Fitting a Minibinder to a DUF4296 Domain-Containing Protein

A helical surface that mixes nonpolar and charged side chains poses two problems at once. A binder must cover the leucines, alanines and aromatic rings, yet leave the neighbouring polar groups either a partner or access to water. The target here, a DUF4296 domain-containing protein from Bacteroidota, presents such a surface to a 94-residue minibinder.

Target sequence: MEIMQEKDSRSIARIYLFSAFIFCSSIITGCFEDPRDSANIVAPSGIIAKDSFVLLLSDIQLIEAASKNRVWRNDDVKKRLGEAYLEVFEKYSVSKEEFETSHAWWWSHPVAMKSVLLEVTENLSQLEAER

Starting binder sequence: SDEEIDEVLEEVAEEYPGVDKDEVKAKIKALLDPSDDDAPYIIAALLPPPSFLGDVDEKDALKELARLIVVSDDFEDLAEVRAKKLKRIVERYQ

Folding the sequences together gives this model.
Amino acid sequence: MEIMQEKDSRSIARIYLFSAFIFCSSIITGCFEDPRDSANIVAPSGIIAKDSFVLLLSDIQLIEAASKNRVWRNDDVKKRLGEAYLEVFEKYSVSKEEFETSHAWWWSHPVAMKSVLLEVTENLSQLEAER
Amino acid sequence: SDEEIDEVLEEVAEEYPGVDKDEVKAKIKALLDPSDDDAPYIIAALLPPPSFLGDVDEKDALKELARLIVVSDDFEDLAEVRAKKLKRIVERYQ
């Protein structure tokens, strides 16, 4: 029902402007970034920060590669791998739970995880070039 | 395992509608090929959600791998590069 009366014309203009402002705000809010599109995300509290996570992953990939390439007898591989993980966790002052939570978090953000893996590749290239 | 890959790719295609499912499937199967001479190093270089002393949900791991392949044109090639680097480093020390 639209009653455009002499007194209501100014009030209707103000309401229309407020409605237009609310629309614009809603449209802007609806254009949120896709969390999977950010390569430069900052890890939240409780998640290992990118620079530390890169170094940690580099060491873990090395111990995993070493364990899979070595001929260790019986349960020695499992025990030695567990000891190597504990040494890496101690080196970076992180717990197993902290690592598992952080690993899952970074994996759930594939664009950011790609950036992590590129830096791991650079670290491995540097180690390789030491000869 | 082939059926699981197909299920995962249907879910990933909903997230990334332009994805070439056949291409992504081929890349997954190439990376997880147990007959590859470098297979142990490729596994180390992938590091899917950790299986450190625990079970890994294979479907969730495949889903995360597929997502990485979709967002990175060169993910498979870079994983093979890392695998070769890991192999050289480990063999030199061994």

All structures are computer models, and every effect on binding is predicted by scoring them, not measured.

At the start, binder helix 3 lies against target Gln61, Glu64, Ala65, Lys68 and Asn69, and the following loop reaches target Tyr85, His103 and Trp107. Binder helix 4 covers the target from Trp107 to Lys114. Helix 5 spans two stretches of the target, Gln61 to Asn69 and Leu117 to Arg131. Each design edits the running best, which is initially the starting binder.

1. With A45N, P49V and L68R, predicted binding is about the same. Binder Asn45 hydrogen-bonds to target Gln61, as the alanine backbone did, while Val49 leaves target Trp107 and only grazes Tyr85. In helix 4, Leu68 lay against target Trp107, Pro110, Met113 and Lys114, but arginine keeps only Trp107. The binder shifts and its Asp74 forms a salt bridge with target Lys114, which may offset the losses. The edits are not kept.

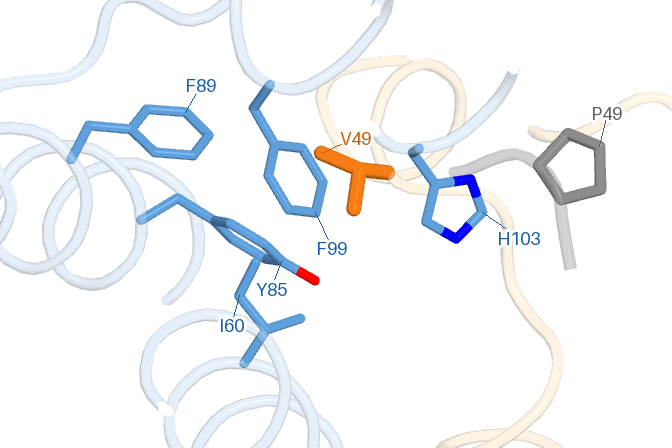
P49V near target Tyr85, Phe99 and His103, with the old binder laid onto the new pose, the old side chain gray, the new one orange and target residues blue. Throughout, dashed lines are the polar contacts of just the one model drawn; a bond that most other predictions lack is treated as absent in the text.

2. Y16F with L86A is predicted to be harmful. In helix 5, binder Leu86 fits against target Gln61, Leu62, Ala65 and Leu124, whereas alanine reaches only Gln61, and the pose shifts. Binder residue 16, in a loop, exchanges a glancing contact with target Pro110 for packing against Ile28. Lost nonpolar contact at position 86 is the likelier cause, although the edits are not separated.

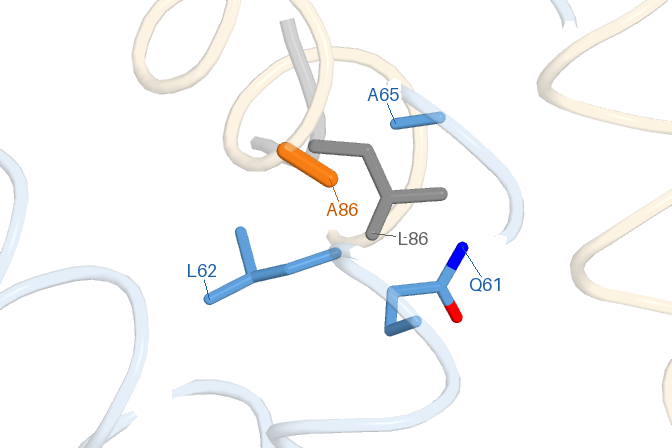
L86A beside target Gln61, Leu62 and Ala65, with the old binder laid onto the new pose.

3. I43P and L68K make predicted binding far weaker. Binder Lys68 retains only target Trp107, much as arginine did without penalty in design 1. Binder Ile43 had no steady target contact, but it sits in helix 3, where proline cannot donate a backbone hydrogen bond. A distorted helix could explain why the binder moves and its Pro40 and Tyr41 lose contacts with target Lys68, Ala65 and Asn69.

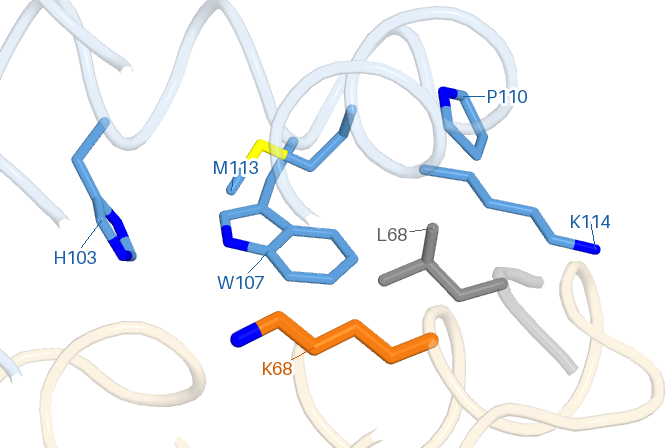
L68K beside target Trp107, Pro110, Met113 and Lys114.

4. The design carrying P49Q, F52Y and R82Y is inferior by the score. In the binder loop, Gln49 gives up target Trp107, while Tyr52 keeps target Tyr85 and Lys96 and adds Gly82. In helix 5, Tyr82 still covers target Leu117, Thr121 and Leu124, but hydrogen-bonds to Gln61 instead of Thr121 in a shifted pose. Losing arginine's bond may matter, as may the new hydroxyl at position 52.

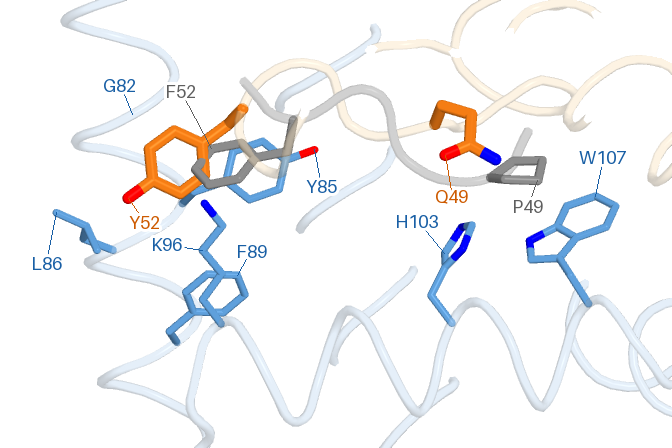
F52Y and P49Q with target Gly82, Tyr85, Lys96 and Trp107.

5. I43D, L47S and F75Y are together predicted to be neutral. Binder Asp43 now rests against target Lys68, and Tyr75 only brushes target Trp107 and Leu117. Binder Ser47 loses leucine's contact with target Ile60 but keeps the backbone hydrogen bond to His103, suggesting that this loop position works mainly through its main chain. The running best is unchanged.

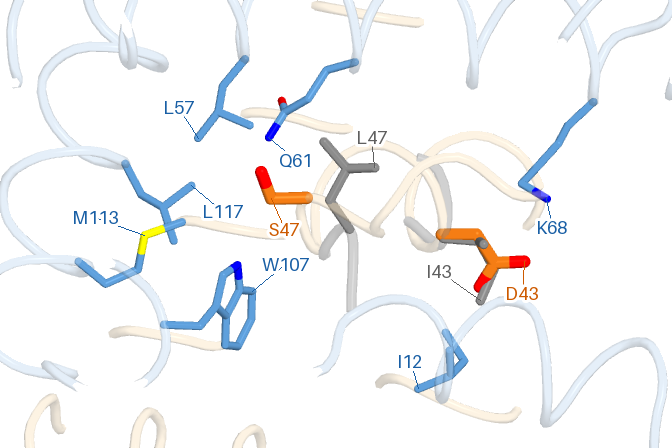
L47S and I43D near target Gln61, Lys68 and Trp107, with the old binder superimposed on the new pose.

6. With P49L and L86Y, predicted affinity decreases. Binder Leu49 loses proline's contact with target Trp107. Binder Tyr86 keeps all of leucine's partners and adds a hydrogen bond to target Gln61, so the contacts do not readily explain the result. A rigid, polar-tipped ring may simply suit this largely aliphatic patch less well than leucine.

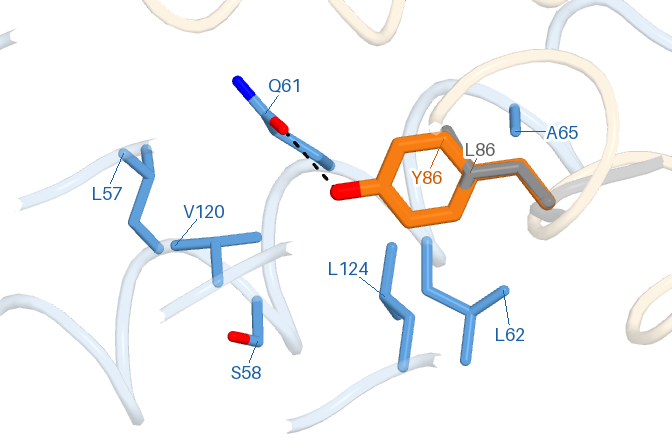
L86Y among target Gln61, Leu62, Ala65 and Leu124.

7. Y16G with R82K is predicted to be strongly deleterious. The binder cannot be placed reliably on the target, so there are no new contacts to interpret. Lysine preserves the charge of binder Arg82, which hydrogen-bonded to target Thr121, but is shorter and lacks the guanidinium group. Glycine at position 16 could also loosen the binder's fold, and either edit may be responsible.

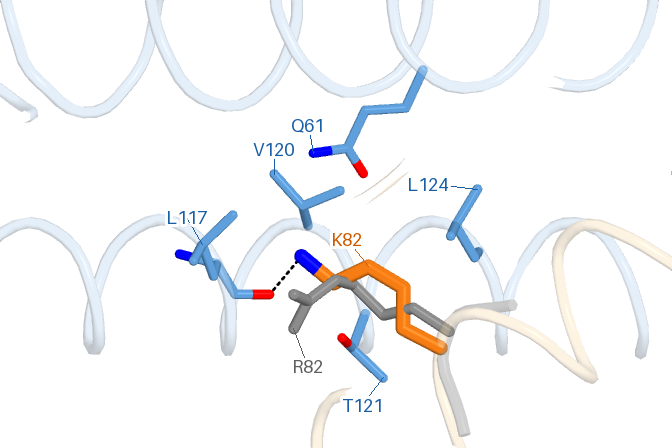
R82K with target Gln61, Leu117, Thr121 and Leu124.

8. Y16F and L47A leave predicted affinity essentially unchanged. Binder Phe16 makes no lasting target contact. Binder Ala47 gives up target Ile60, yet its backbone bonds to both His103 and Trp107, again suggesting that the leucine side chain is dispensable. The tolerance of Y16F here also points toward L86A as the liability in design 2. Neither edit is carried forward.

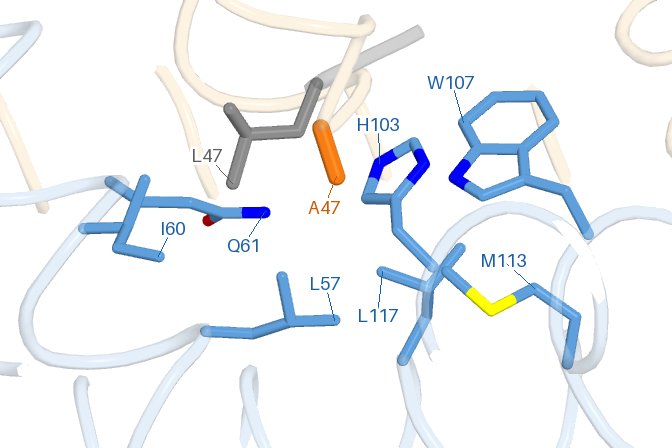
L47A near target Ile60, His103 and Trp107.

9. The pair P50Y and L68A is predicted to be harmless. Binder Tyr50 just reaches target His103, where proline had no steady partner. Binder Ala68 reduces leucine's broad contact to light touches on target Trp107 and Pro110. Meanwhile binder Ser72 and Asp74 form polar bonds to target Lys114, and binder Phe75 meets target Trp107, so neighbours may compensate for the smaller side chain. The starting binder remains the running best.

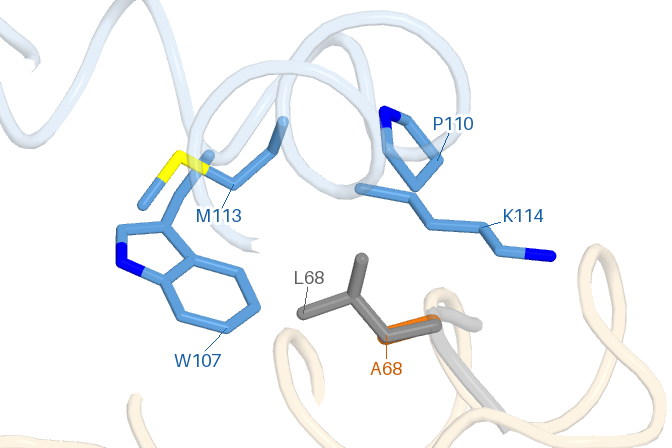
L68A facing target Trp107, Pro110, Met113 and Lys114.

10. A45I combined with F52Y gives weaker predicted binding. Binder Ile45 presses against target Gln61 but loses alanine's backbone hydrogen bond to it, perhaps because a branched side chain needs more room. Binder Tyr52 keeps target Tyr85 and trades Lys96 for Gly82. Design 4 also contains F52Y, which casts suspicion on tyrosine without isolating its effect.

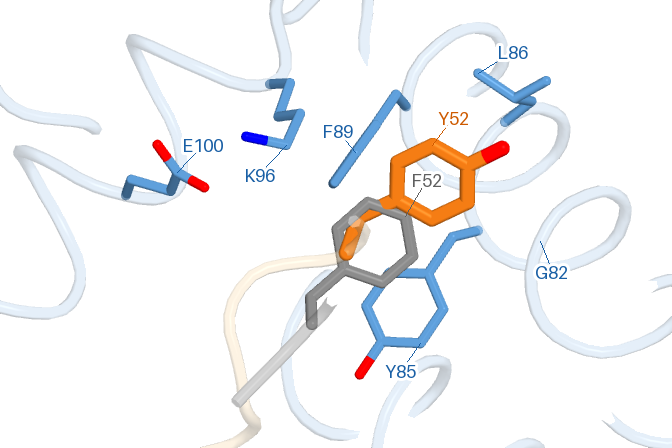
F52Y among target Gly82, Tyr85, Phe89 and Lys96.

11. With P48S and E64R, predicted affinity increases. The contacts change little and do not explain the gain. Binder residue 48 still only skims target His103, and Arg64 in helix 4 lies against target Trp107 as glutamate did. A cation generally suits an electron-rich indole ring better than a carboxylate does, and serine may relax the loop, but both explanations are inferences. This design becomes the running best.

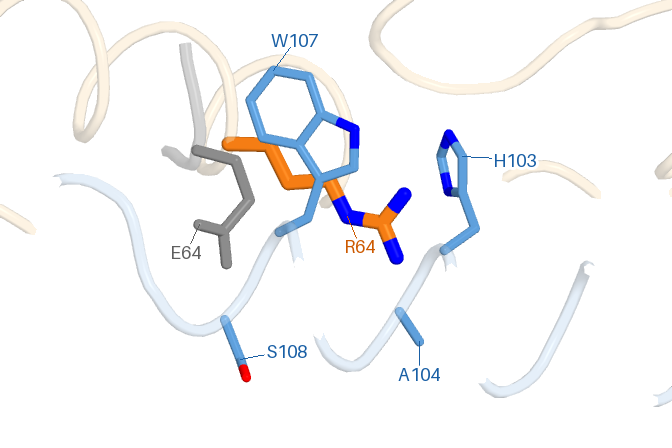
E64R beside target His103, Ala104, Trp107 and Ser108.

12. R64Y and L86F yield a design that is far inferior by the score. Binder Tyr64 keeps target Trp107 and adds Met113, but carries no charge. Binder Phe86 leaves target Leu62 and Leu124 for the charged Glu64 and Lys68. The pose shifts, and binder Arg82 no longer lies against target Thr121. As in design 6, a ring appears to be a poor substitute for Leu86, though removing Arg64 may contribute.

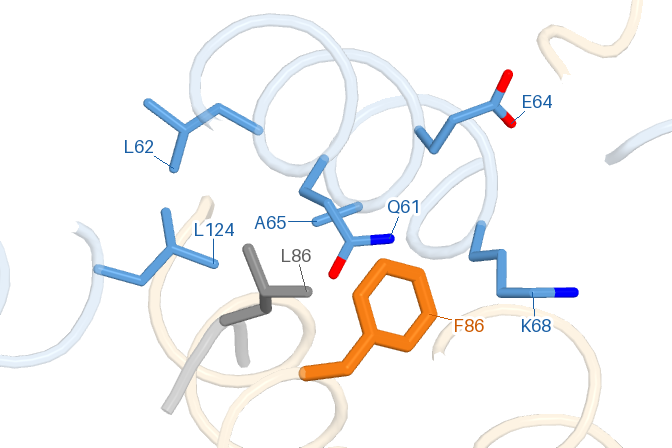
L86F with target Leu62, Glu64, Ala65, Lys68 and Leu124.

13. A44V and L47G are together predicted to be beneficial. In the running best, Ala44 of helix 3 has no steady target contact. Valine reaches target Gln61, Glu64 and Lys68 and makes a backbone hydrogen bond to Gln61. Binder Gly47 turns leucine's faint contacts with target His103 and Trp107 into backbone hydrogen bonds. Valine plausibly fills a small gap while glycine lets the loop settle, and both edits enter the running best.

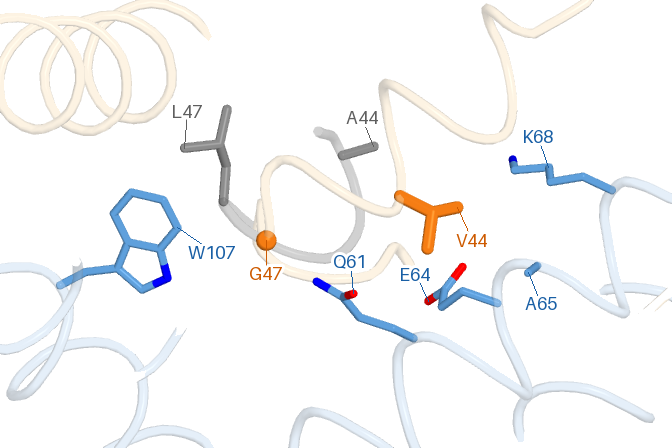
L47G and A44V near target Gln61, Glu64, Lys68 and Trp107, with the old binder laid onto the new pose.

14. After F52P and L78E, predicted binding is about level with the running best. Binder Phe52 touched target Gly82, Tyr85, Phe89 and Lys96, whereas proline meets Leu81 and Tyr85. Binder Leu53 takes up target Phe89, possibly covering for the missing ring. In helix 5, Glu78 rests against target Leu118, which leucine only grazed. The edits are set aside.

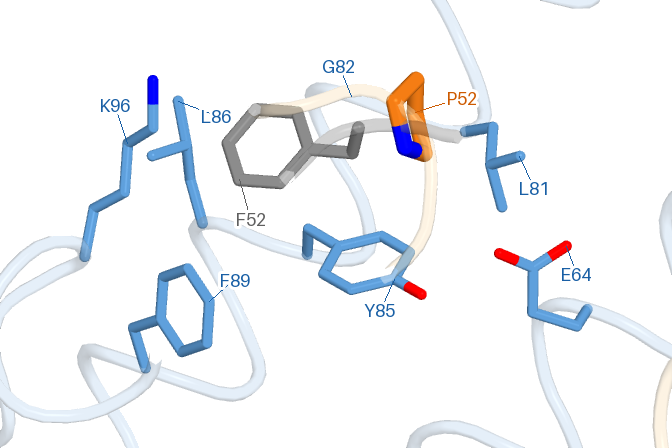
F52P near target Leu81, Tyr85, Phe89 and Lys96.

15. R82V with R92H sharply decreases predicted affinity. Binder Arg82 stretched across target Leu117, Thr121 and Leu124, but valine scarcely reaches this surface and its side chain cannot bond to Thr121. Binder His92 contacts target Arg131 in place of arginine's hydrogen bonds to the backbone of target Leu127 and Glu128. Helix 5 thus loses polar attachments at both positions, and both losses may count.

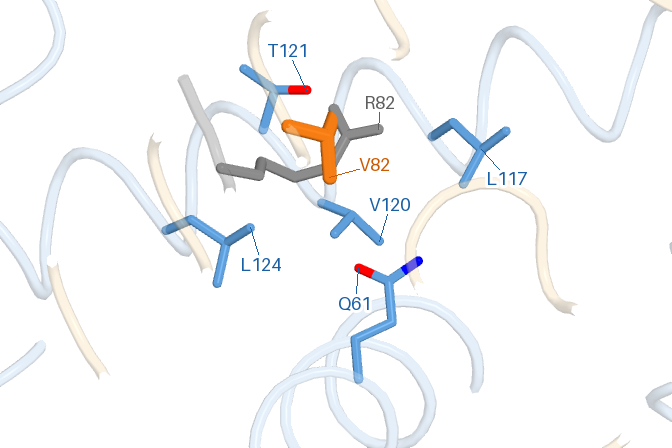
R82V opposite target Leu117, Thr121 and Leu124.

16. P40E, P49K and A79V make predicted binding stronger. Binder Glu40, in helix 3, lies against target Lys68 as proline did, and the charges are now complementary, although no salt bridge appears. Binder Lys49 has no steady partner, with binder Pro50 taking over the contact with target His103, and Val79 makes no steady contact either. Electrostatics or effects within the binder may contribute, but the contacts leave the cause open. All three edits join the running best.

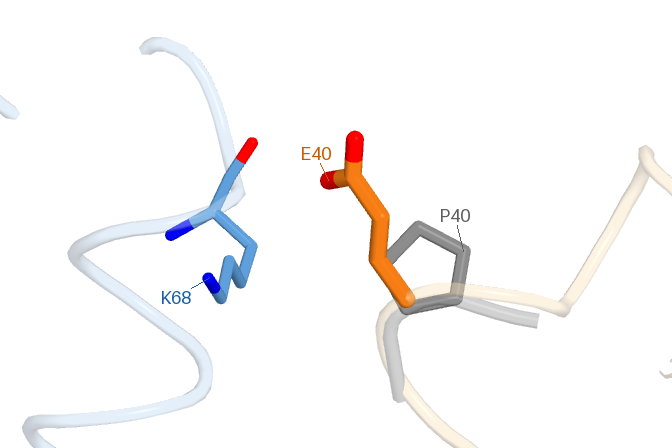
P40E beside target Lys68.

17. The combination of P50N, R82K and V90K is predicted to be very harmful. Binder Asn50 leaves target His103 to hydrogen-bond with Tyr85. Binder Lys82 loses target Leu117 and bonds to Gln61 rather than Thr121, as tyrosine did in design 4. Binder Lys90 brings a charge beside target Ala65 and loses Ala66. The shifted pose also puts binder Arg92 near the like-charged target Arg131. R82K, shared with design 7, is a suspect but is never tested alone.

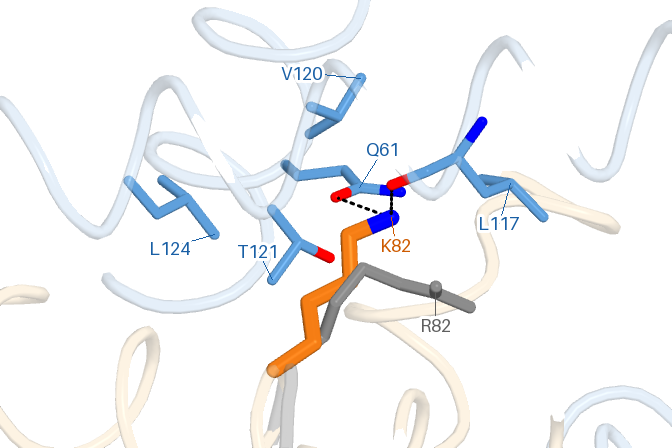
R82K near target Gln61, Val120, Thr121 and Leu124, with the old binder superimposed on the new pose.

18. With V44L, A45R and K85A, predicted binding is much weaker. Binder Leu44 and Arg45 lose all steady contact, including the backbone bonds to target Gln61, and binder Tyr41 loses its bond to target Asn69. The larger side chains may keep helix 3 from seating. In helix 5, Ala85 forfeits lysine's hydrogen bond to target Ser125 and salt bridge to Glu128. The penalty cannot be divided between the two helices, and the edits are discarded.

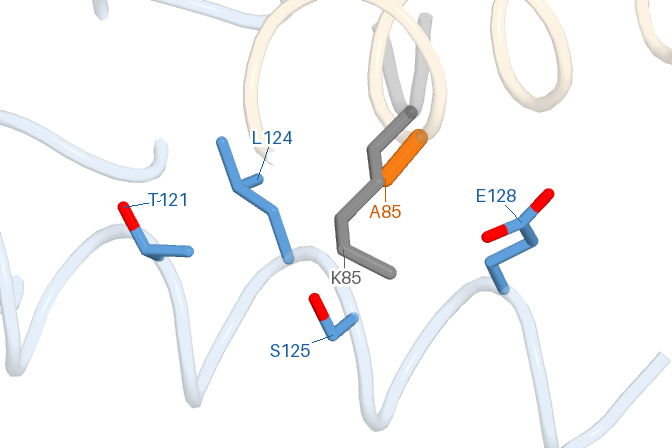
K85A opposite target Leu124, Ser125 and Glu128.

The best design overall is design 16, which carries P40E, A44V, L47G, P48S, P49K, E64R and A79V. It is far superior to the starting binder by the score, and its interface is predicted with confidence.

Final binder sequence: SDEEIDEVLEEVAEEYPGVDKDEVKAKIKALLDPSDDDAEYIIVALGSKPSFLGDVDEKDALKRLARLIVVSDDFEDLVEVRAKKLKRIVERYQ

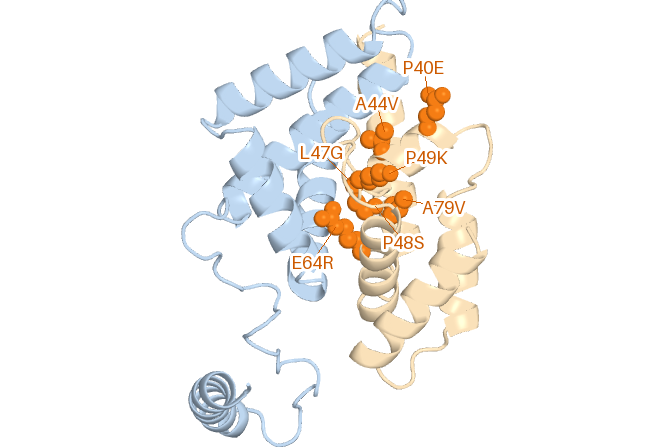
The final complex, with the target pale blue, the binder pale orange and the side chains that differ from the start as orange spheres.

Against this target, the predictions favor preserving the contact face of binder helix 5. Arg82 supplies reach and a hydrogen bond to target Thr121, Lys85 pairs with target Ser125 and Glu128, and Arg92 bonds to the target backbone. The binder's aliphatic Leu86, Ile89 and Val90 cover target Leu62, Ala65, Ala66 and Leu124. Every design that replaces binder Arg82 or Leu86 has weaker predicted binding, although each also carries other edits.

Along binder helix 3, the predictions favor compact side chains, Val44 and Ala45, against target Gln61, with Glu40 beside target Lys68 and Tyr41 bonded to target Asn69. Near target His103 and Trp107, they favor the backbone bonds of binder Gly47, with Ser48 beside it and the cationic Arg64 in helix 4. Binder Phe52 and Leu68 make broad contacts yet tolerate some replacements. The changes to avoid, as far as grouped edits can show, are proline at binder position 43, added bulk at 44 and 45 together, alanine or an aromatic ring at 86, and removal of the long basic side chains that tie helix 5 to the target.